Mutating a nanobody against a bacterial Tail Collar domain protein

The target is a bacterial Tail Collar domain protein, or possibly one domain of it: MSSDPYIGEIQLFAFDYPPKGWKQCRGQLISIIDNQALYALLGNRYGGNGNTNFALPNLEGAEPLPQMKYYIAVTGIFPPTN

The starting nanobody, numbered sequentially rather than by an antibody scheme: QVQLVESGGGLVQAGDSLRLSCAASGRTSSIILLGWFRQAPGKERERVASIIILFRLIDYADSVKGRFTISRDNAKRTLYLQMNTLKPEDTAVYYCAAVDLENTSYWGQGTQVTVSS

Here is the predicted structure of the unmutated complex.
Amino acid sequence: MSSDPYIGEIQLFAFDYPPKGWKQCRGQLISIIDNQALYALLGNRYGGNGNTNFALPNLEGAEPLPQMKYYIAVTGIFPPTN
Amino acid sequence: QVQLVESGGGLVQAGDSLRLSCAASGRTSSIILLGWFRQAPGKERERVASIIILFRLIDYADSVKGRFTISRDNAKRTLYLQMNTLKPEDTAVYYCAAVDLENTSYWGQGTQVTVSS
């Protein structure tokens, strides 16, 4: 288990507050200038204007159990490519 | 640490071309993203163009596609933005940006581009 996640990794956690470096997947808009690496991976495929902001995936209601939430890593290691 | 210094801005007429340069120094070997952003008065800083080094991909904002070209020269550690067919709405401070493997962002001081009609 790595001490740093890959940026863009999605995990199901058994709690309802975001761990440091993670955001809940609620379809919210976030800033490109503050999240350049994540934008390079996601683009605006989940929403946003693609100029100043983009949206995270919306996975609310897809959780298998109560009190579990999906989170996406907004900091960490840029994923390697082929 | 990475330092970025932009140059090449100025005052031009609509339809003109300009070439912006961004000289990079310091520990540049770990950079994974290079890009240009711009900020017009009263507006948020917005994406213009980027190079995703690991994917060898170039991405442009829709408003500049076909007019602007991003490129780099690794030997000179320099990022370029060739801006053709400039319009007054391109008037902004242009910023060079870099992101390293640890997701640290670096920004230049900006260079002013003013396009008059």
């Amino acid at each position: 288990m790595s001490s740093d996640p890959y940026i863009g990794e999605i995990q199901l956690f058994a709690f309802d507050y975001p761990p440091k470096g993670w955001k809940q997947c609620r379809g919210q808009l976030i800033s490109i200038i503050d999240n350049q690496a994540l934008y390079a991976l996601l683009g605006n495929r989940y929403g946003g204007n693609g100029n100043t902001n983009f949206a995270l995936p919306n996975l609310e209601g897809a959780e298998p159990l109560p009190q579990m939430k999906y989170y996406i890593a907004v900091t960490g290691i840029f994923p390697p490519t082929n | 640490q990475v330092q970025l210094v932009e140059s090449g801005g100025g005052l031009v007429q609509a339809g003109d071309s300009l070439r912006l340069s961004c000289a990079a120094s310091g520990r540049t070997s770990s950079i994974i993203l290079l890009g240009w952003f711009r900020q017009a008065p009263g507006k948020e800083r917005e994406r213009v163009a980027s190079i995703i080094i690991l994917f060898r991909l170039i991405d442009y904002a829709d408003s500049v596609k076909g007019r602007f070209t991003i490129s780099r020269d690794n030997a000179k550690r320099t990022l370029y933005l060739q801006m053709n067919t400039l319009k007054p709405e391109d008037t902004a401070v242009y910023y060079c940006a870099a992101v390293d493997l640890e997701n640290t962002s670096y920004w230049g001081q900006g260079t002013q581009v003013t396009v008059s009609s």

Every verdict on binding comes from a predicted interface score, and the structures too are computed rather than measured.

Binder Leu33, in CDR1, rests against target Gln36, Ala37 and Ala40. What does p.Leu33Ser do?

Prediction: The candidate is inferior to the starting design by the score and is dropped. No reliable pose emerges, probably because a small polar serine cannot cover this alanine-rich helical surface.

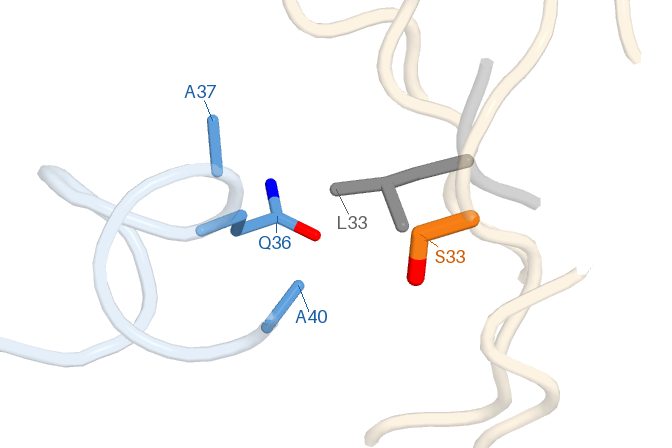
Binder p.Leu33Ser beside target Gln36, Ala37 and Ala40, with the old side chain gray, the new one orange and the target's residues blue. Only one of the repeated predictions is pictured each time, with dashes for its possible hydrogen bonds; the text counts only contacts that most of the models share.

Binder Ser105, in CDR3, only grazes target Gln36. How does p.Ser105Tyr fare?

Prediction: By the score it is far inferior, so the starting design stays. The complex cannot be placed with confidence; the ring may be too bulky beside the target helix.

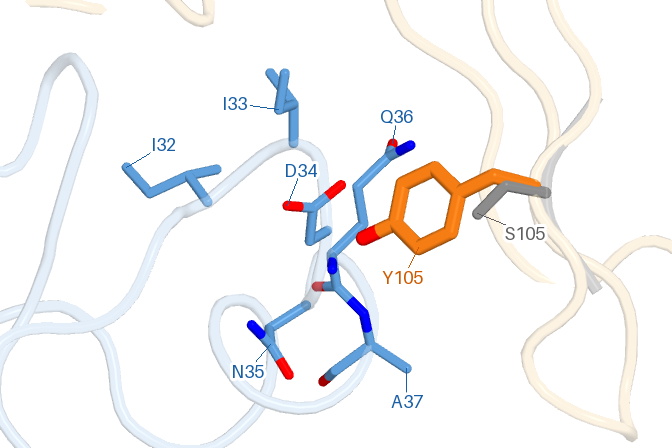
Binder p.Ser105Tyr laid onto the earlier design's pose, near target Ile33, Asp34 and Gln36.

Binder Leu33 covers that helix, while Phe55, in CDR2, meets target Leu41, Phe78 and Thr81. What follows from p.Leu33Ile/p.Phe55Tyr?

Prediction: This pair is superior by the score and becomes the best design so far. Ile33 sits against target Ala37. Tyr55 keeps the ring's contacts and adds a hydrogen bond to the backbone of target Pro79. That bond plausibly helps, but either mutation could be responsible.

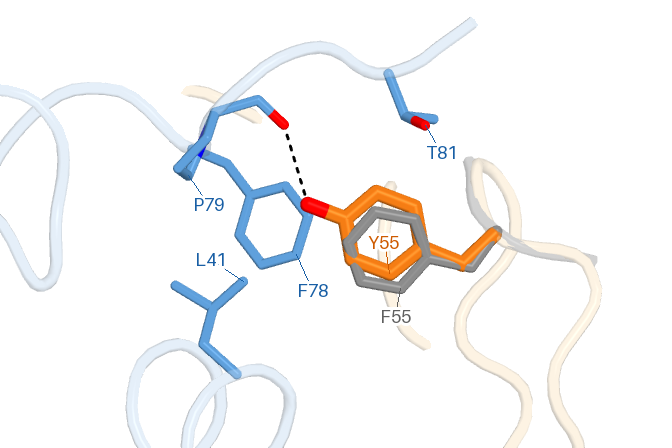
Binder p.Phe55Tyr among target Leu41, Phe78, Pro79 and Thr81.

Binder Tyr55 now engages target Leu41, Phe78, Pro79 and Thr81. What happens with p.Tyr55Ser?

Prediction: The score is about level, and Tyr55 stays. Ser55 touches and hydrogen-bonds target Thr81. Binder Ile33 gains contact with target Phe78 as binder Leu54 loses it, and binder Ser105 bonds to target Gln36. These gains may offset the missing ring.

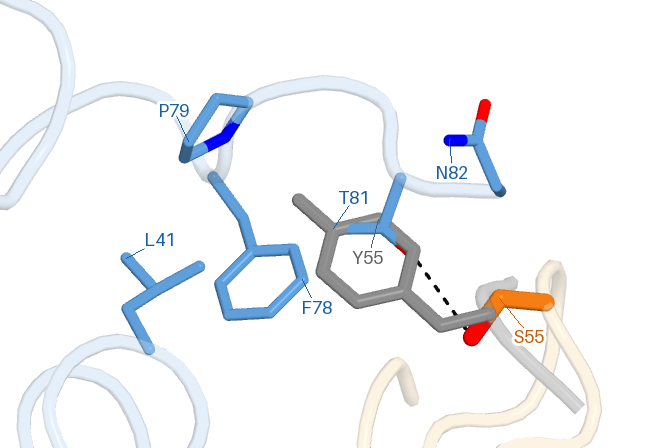
Binder p.Tyr55Ser near target Leu41, Phe78 and Thr81.

In the binder's CDR3, Leu101 brushes target Gly76 and Phe78, while Asn103 contacts target Ile7 and hydrogen-bonds the backbone of target Val74. What about p.Leu101Arg/p.Asn103Val?

Prediction: The candidate is superior by the score, and both mutations carry forward. Arg101 forms a backbone-to-backbone hydrogen bond with target Phe78, and Val103 lies against target Ile7 and Ala37. Valine may suit that nonpolar patch, though the two contributions cannot be separated.

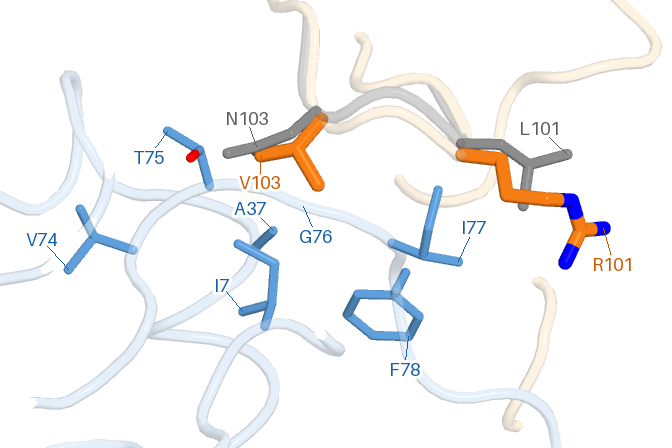
Binder p.Leu101Arg/p.Asn103Val with target Ile7, Ala37, Val74 and Phe78.

Binder Val99, also in CDR3, leans on target Gln36. Does p.Val99Ala make a difference?

Prediction: It is inferior by the score, so valine remains. Ala99 has no lasting contact, and a new bond from binder Ser105 to target Gln36 apparently cannot replace the lost packing.

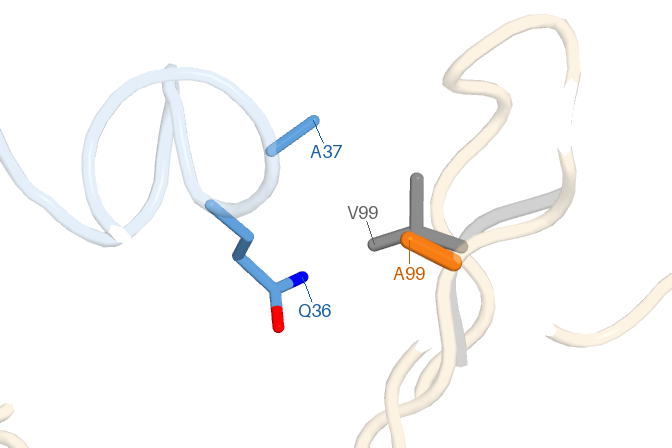
Binder p.Val99Ala beside target Gln36 and Ala37.

Binder Ile33 now touches target Ala37 and Phe78, and binder Val99 meets target Gln36. Where does p.Ile33Arg/p.Val99Pro land?

Prediction: Far inferior by the score, it is discarded. There is no trustworthy pose. Arginine may put charge into a nonpolar site, proline may distort CDR3, or both.

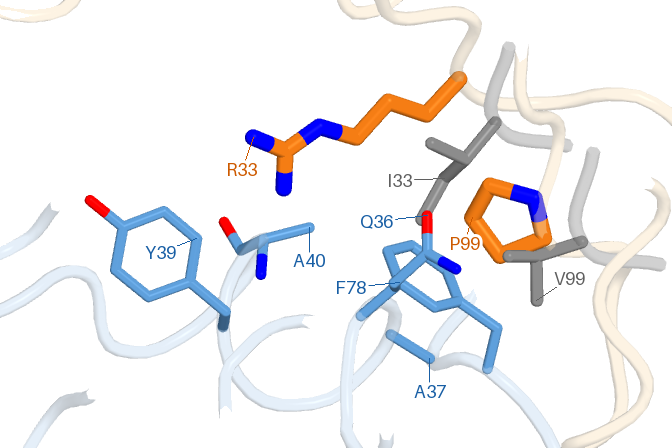
Binder p.Ile33Arg/p.Val99Pro with target Gln36, Ala37 and Phe78.

Binder Ile32, in CDR1, contacts target Phe78, and binder Val103 covers target Ile7 and Ala37. How does p.Ile32Leu/p.Val103Met compare?

Prediction: By the score, it is inferior to the best design so far. Both new residues keep the same partners, yet target Phe78 loses its contact with binder Leu54 and its bond to binder Arg101. Shape thus seems to matter alongside hydrophobicity.

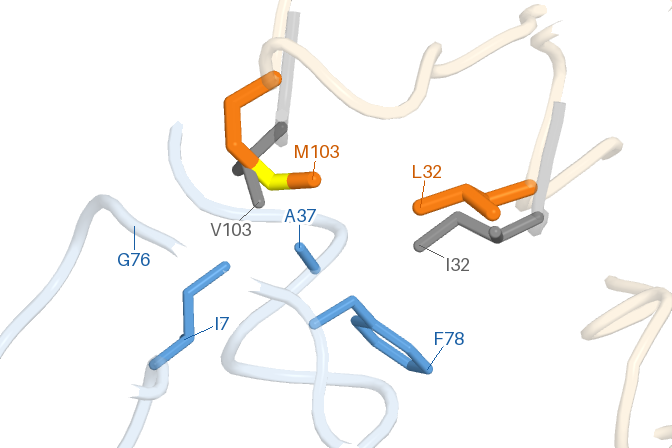
Binder p.Ile32Leu/p.Val103Met near target Ile7, Ala37 and Phe78.

In the binder's CDR2, Ile52 rests on target Ala40, and Tyr55 spans target Leu41, Phe78, Pro79 and Thr81. What comes of p.Ile52Val/p.Tyr55Gly?

Prediction: The pair is inferior by the score and is set aside. Val52 meets target Phe78 instead, and Gly55 only skims target Thr81. Binder Leu54 and Arg101 again lose their links to target Phe78, suggesting that the effect spreads beyond the shortened side chains.

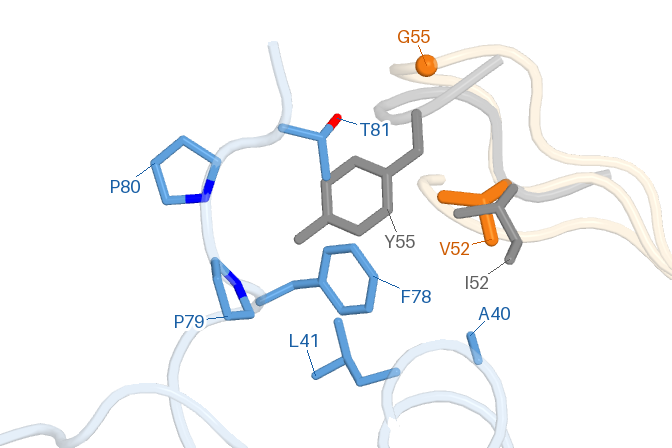
Binder p.Ile52Val/p.Tyr55Gly with target Ala40, Phe78 and Thr81.

Binder Tyr55 lies against target Phe78 and its neighbors, and binder Arg101 bonds to that phenylalanine's backbone. What does p.Tyr55Trp/p.Arg101Thr bring?

Prediction: The score hardly moves, and neither mutation is kept. Trp55 reproduces tyrosine's contacts, including the bond to target Pro79, so a larger ring seems to fit. Thr101 merely brushes target Gly76, and binder Val103 loses target Ala37.

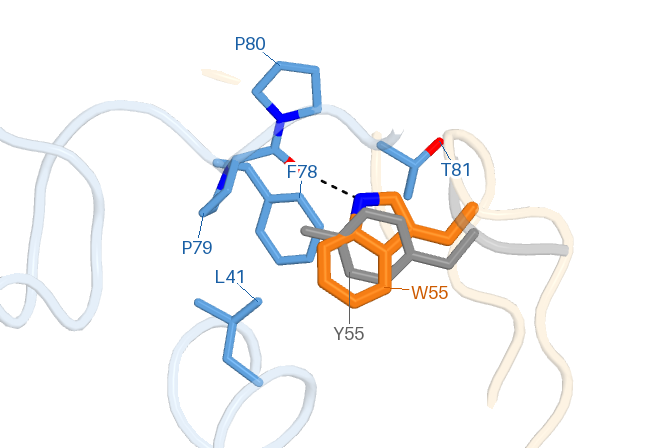
Binder p.Tyr55Trp among target Leu41, Phe78, Pro79 and Thr81.

With binder Tyr55 still contacting target Leu41, Phe78, Pro79 and Thr81, what should we expect of p.Tyr55Ile?

Prediction: This candidate is far inferior by the score and is dropped. Ile55 retains only a faint touch on target Thr81. Since serine is tolerated in an earlier background, ring loss alone is an unlikely explanation. Perhaps the trouble is that branched isoleucine offers neither a flat face nor a side-chain hydrogen bond.

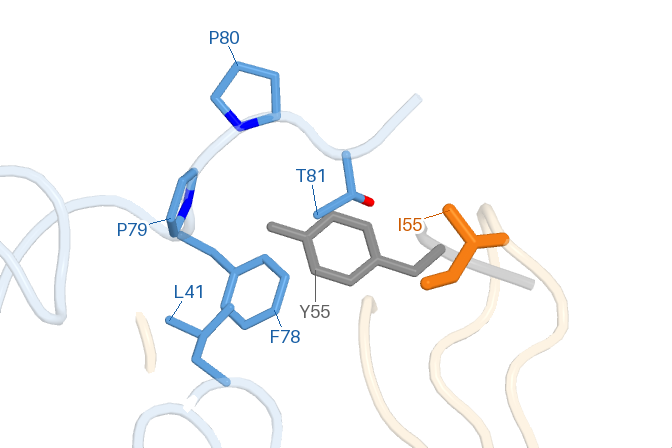
Binder p.Tyr55Ile near target Leu41, Phe78 and Thr81.

Binder Glu102, in CDR3, lightly touches target Gly76 and Ile77. Does p.Glu102Asp matter?

Prediction: The two designs are comparable by the score, and Glu102 stays. Asp102 just reaches target Gly76; shortening a peripheral side chain while keeping its charge probably changes little.

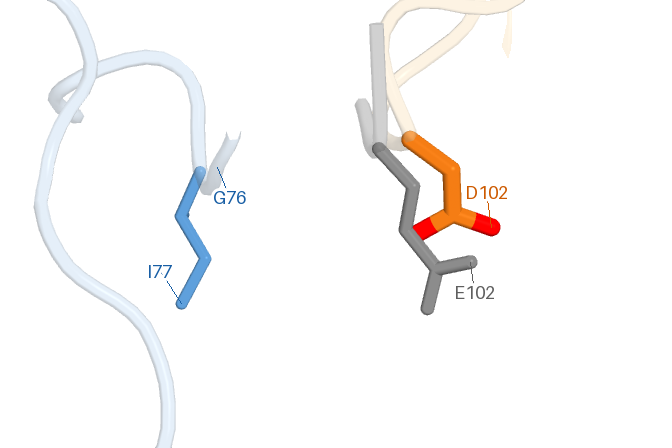
Binder p.Glu102Asp beside target Gly76 and Ile77.

Binder Ile32 sits against target Phe78, and binder Ser105 grazes target Gln36. How about p.Ile32Trp/p.Ser105Gln?

Prediction: The result is inferior by the score and is not kept. Trp32 still meets target Phe78, while Gln105 contacts target Gln36 and hydrogen-bonds the target backbone at Ile33 and Gln36. Binder Leu54, however, loses target Phe78, possibly through crowding by tryptophan. Added hydrogen bonds do not guarantee a gain.

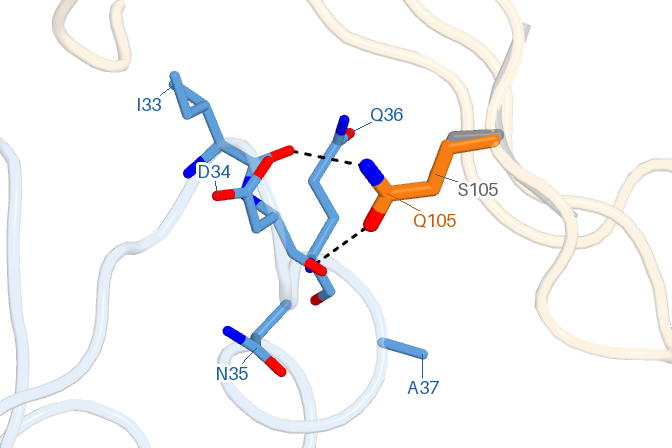
Binder p.Ser105Gln with target Ile33 through Ala37.

Binder Ile52 lies on target Ala40. What does p.Ile52Ala do by itself?

Prediction: Alanine is inferior by the score, so isoleucine stays. Ala52 makes no persistent contact, presumably because a methyl group cannot reach the target helix.

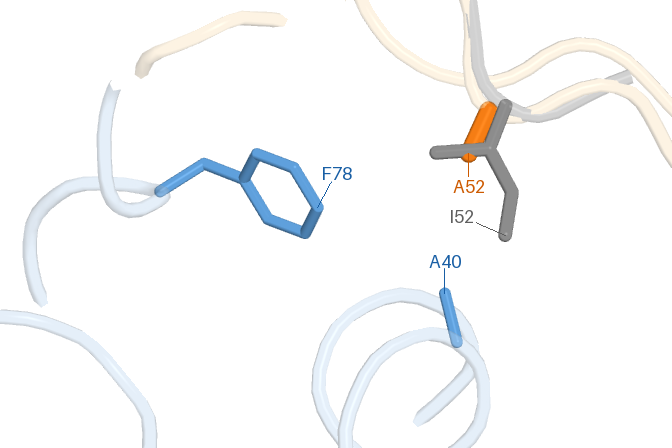
Binder p.Ile52Ala near target Ala40 and Phe78.

Binder Ile33 bridges target Ala37 and Phe78, and binder Arg101 bonds to the latter's backbone. How does p.Ile33Asn/p.Arg101Trp fare?

Prediction: By the score it is far inferior, and it is discarded. Asn33 only skims target Gln36 and Ala40, while Trp101 rests on target Ile77 without the backbone bond. A polar residue at binder position 33 is a likely cause, given the serine result there, but tryptophan may contribute.

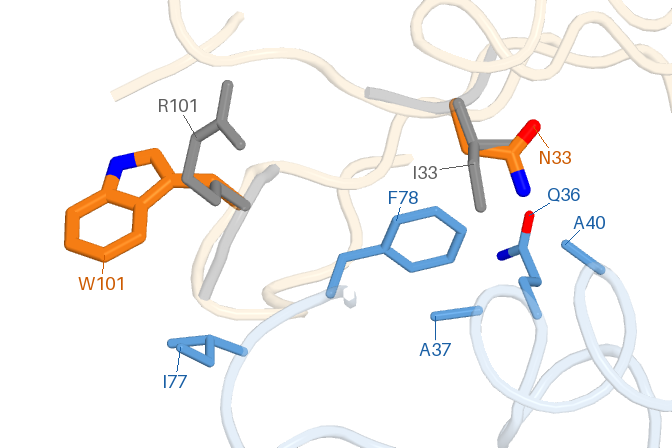
Binder p.Ile33Asn/p.Arg101Trp with target Gln36, Ala40, Ile77 and Phe78.

Binder Leu57, in CDR2, has no consistent partner on the target. What happens with p.Leu57Arg?

Prediction: Superior by the score, this becomes the best design so far. Arg57 hydrogen-bonds the backbone of target Ala40. The mutation stands alone and so earns the credit, probably because arginine's long side chain carries a donor to a carbonyl oxygen that leucine's cannot engage.

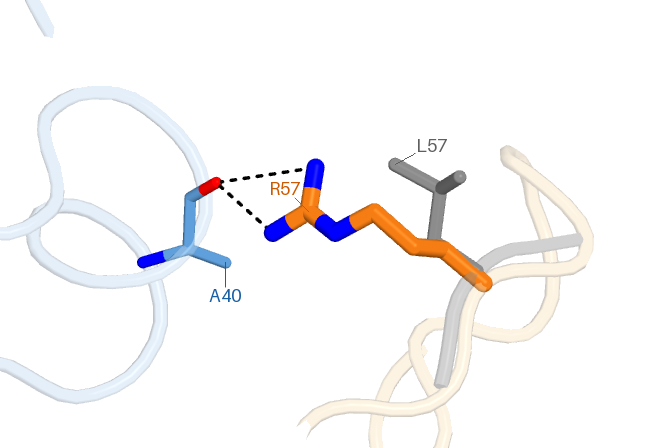
Binder p.Leu57Arg beside target Ala40.

Binder Tyr55 bonds to the backbone of target Pro79, and binder Ser105 brushes target Gln36. What follows from p.Tyr55Phe/p.Ser105Leu?

Prediction: The pair proves inferior by the score and is dropped. Phe55 keeps the ring's packing but lacks the bond, and Leu105 only grazes target Ile33, Asp34 and Gln36. Binder Ile33 and Ile52 lose contact with target Phe78, as does binder Glu46 with target Asn51. The missing hydroxyl or leucine's bulk could be the cause.

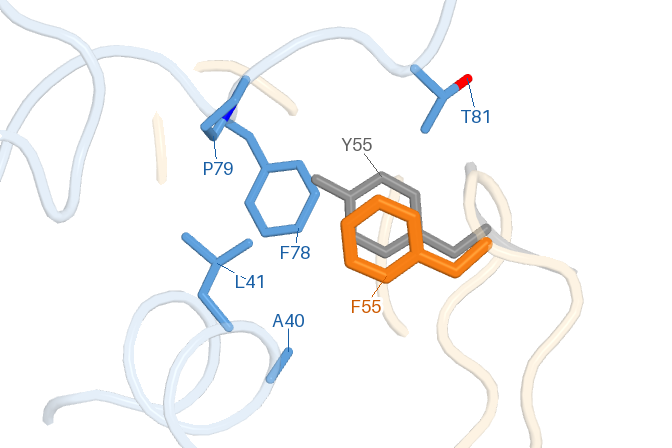
Binder p.Tyr55Phe among target Leu41, Phe78, Pro79 and Thr81.

Binder Glu102 now has only a light touch on target Gly76. With binder Arg57 in place, what does p.Glu102Asp do?

Prediction: The score is again essentially unchanged, and glutamate remains. Asp102 has no stable contact, consistent with a position that contributes little.

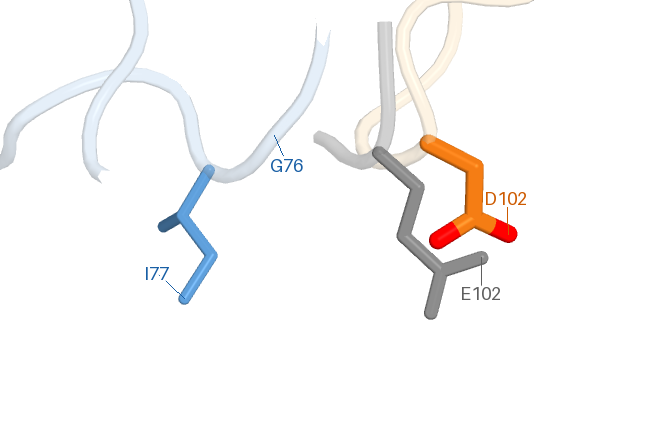
Binder p.Glu102Asp near target Gly76 and Ile77.

Binder Arg57 bonds to the backbone of target Ala40, and binder Val99 leans on target Gln36. Where does p.Arg57Gly/p.Val99Ile land?

Prediction: It is far inferior by the score, and neither mutation is kept. Gly57 loses hold of the target, while Ile99 still meets target Gln36. The lost bond probably matters, though glycine's flexibility or isoleucine's extra bulk may add to the cost.

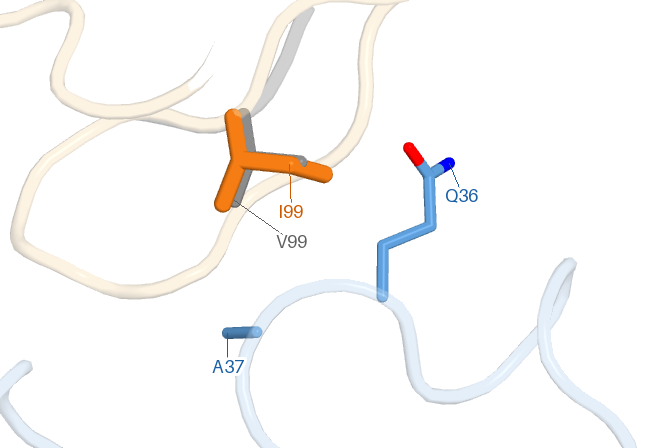
Binder p.Val99Ile beside target Gln36 and Ala37.

The overall best design carries p.Leu33Ile/p.Phe55Tyr/p.Leu57Arg/p.Leu101Arg/p.Asn103Val. It is far superior to the start by the score, with a confidently predicted interface.

Its sequence is: QVQLVESGGGLVQAGDSLRLSCAASGRTSSIIILGWFRQAPGKERERVASIIILYRRIDYADSVKGRFTISRDNAKRTLYLQMNTLKPEDTAVYYCAAVDREVTSYWGQGTQVTVSS

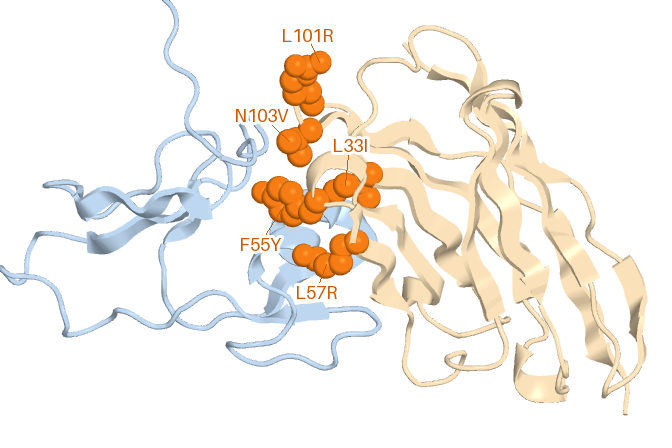
The whole final complex, with the target pale blue, the binder pale orange and the side chains that differ from the start as orange spheres.

What, then, does this target want from a binder? The predictions favor well-fitted nonpolar side chains over target Ile7, Phe78 and the helix bearing Gln36, Ala37 and Ala40. Binder Ile32, Ile33, Ile52, Leu54, Val99 and Val103 supply them.

They also favor hydrogen bonds to the target backbone, most clearly from binder Arg57 to target Ala40. Binder Tyr55 combines ring packing with a bond to target Pro79, although serine, and tryptophan within a pair, do about as well. Binder Arg101 bonds through its backbone, so the need for its charge is unproven.

The binder's framework contributes too, although no mutation tests it. Its aromatic Phe37 and Trp107, with Arg45, gather around target Ile33, while its charged Glu44, Glu46 and Arg47 engage target Tyr39 and the target loop from Gly50 to Thr52.

In the binder, the predictions disfavor polar residues at 33, alanine at 52 or 99, isoleucine at 55 and tyrosine at 105. Paired mutations also counsel caution with glycine at 55 or 57, proline at 99, and bulkier side chains at 32, 103 and 105.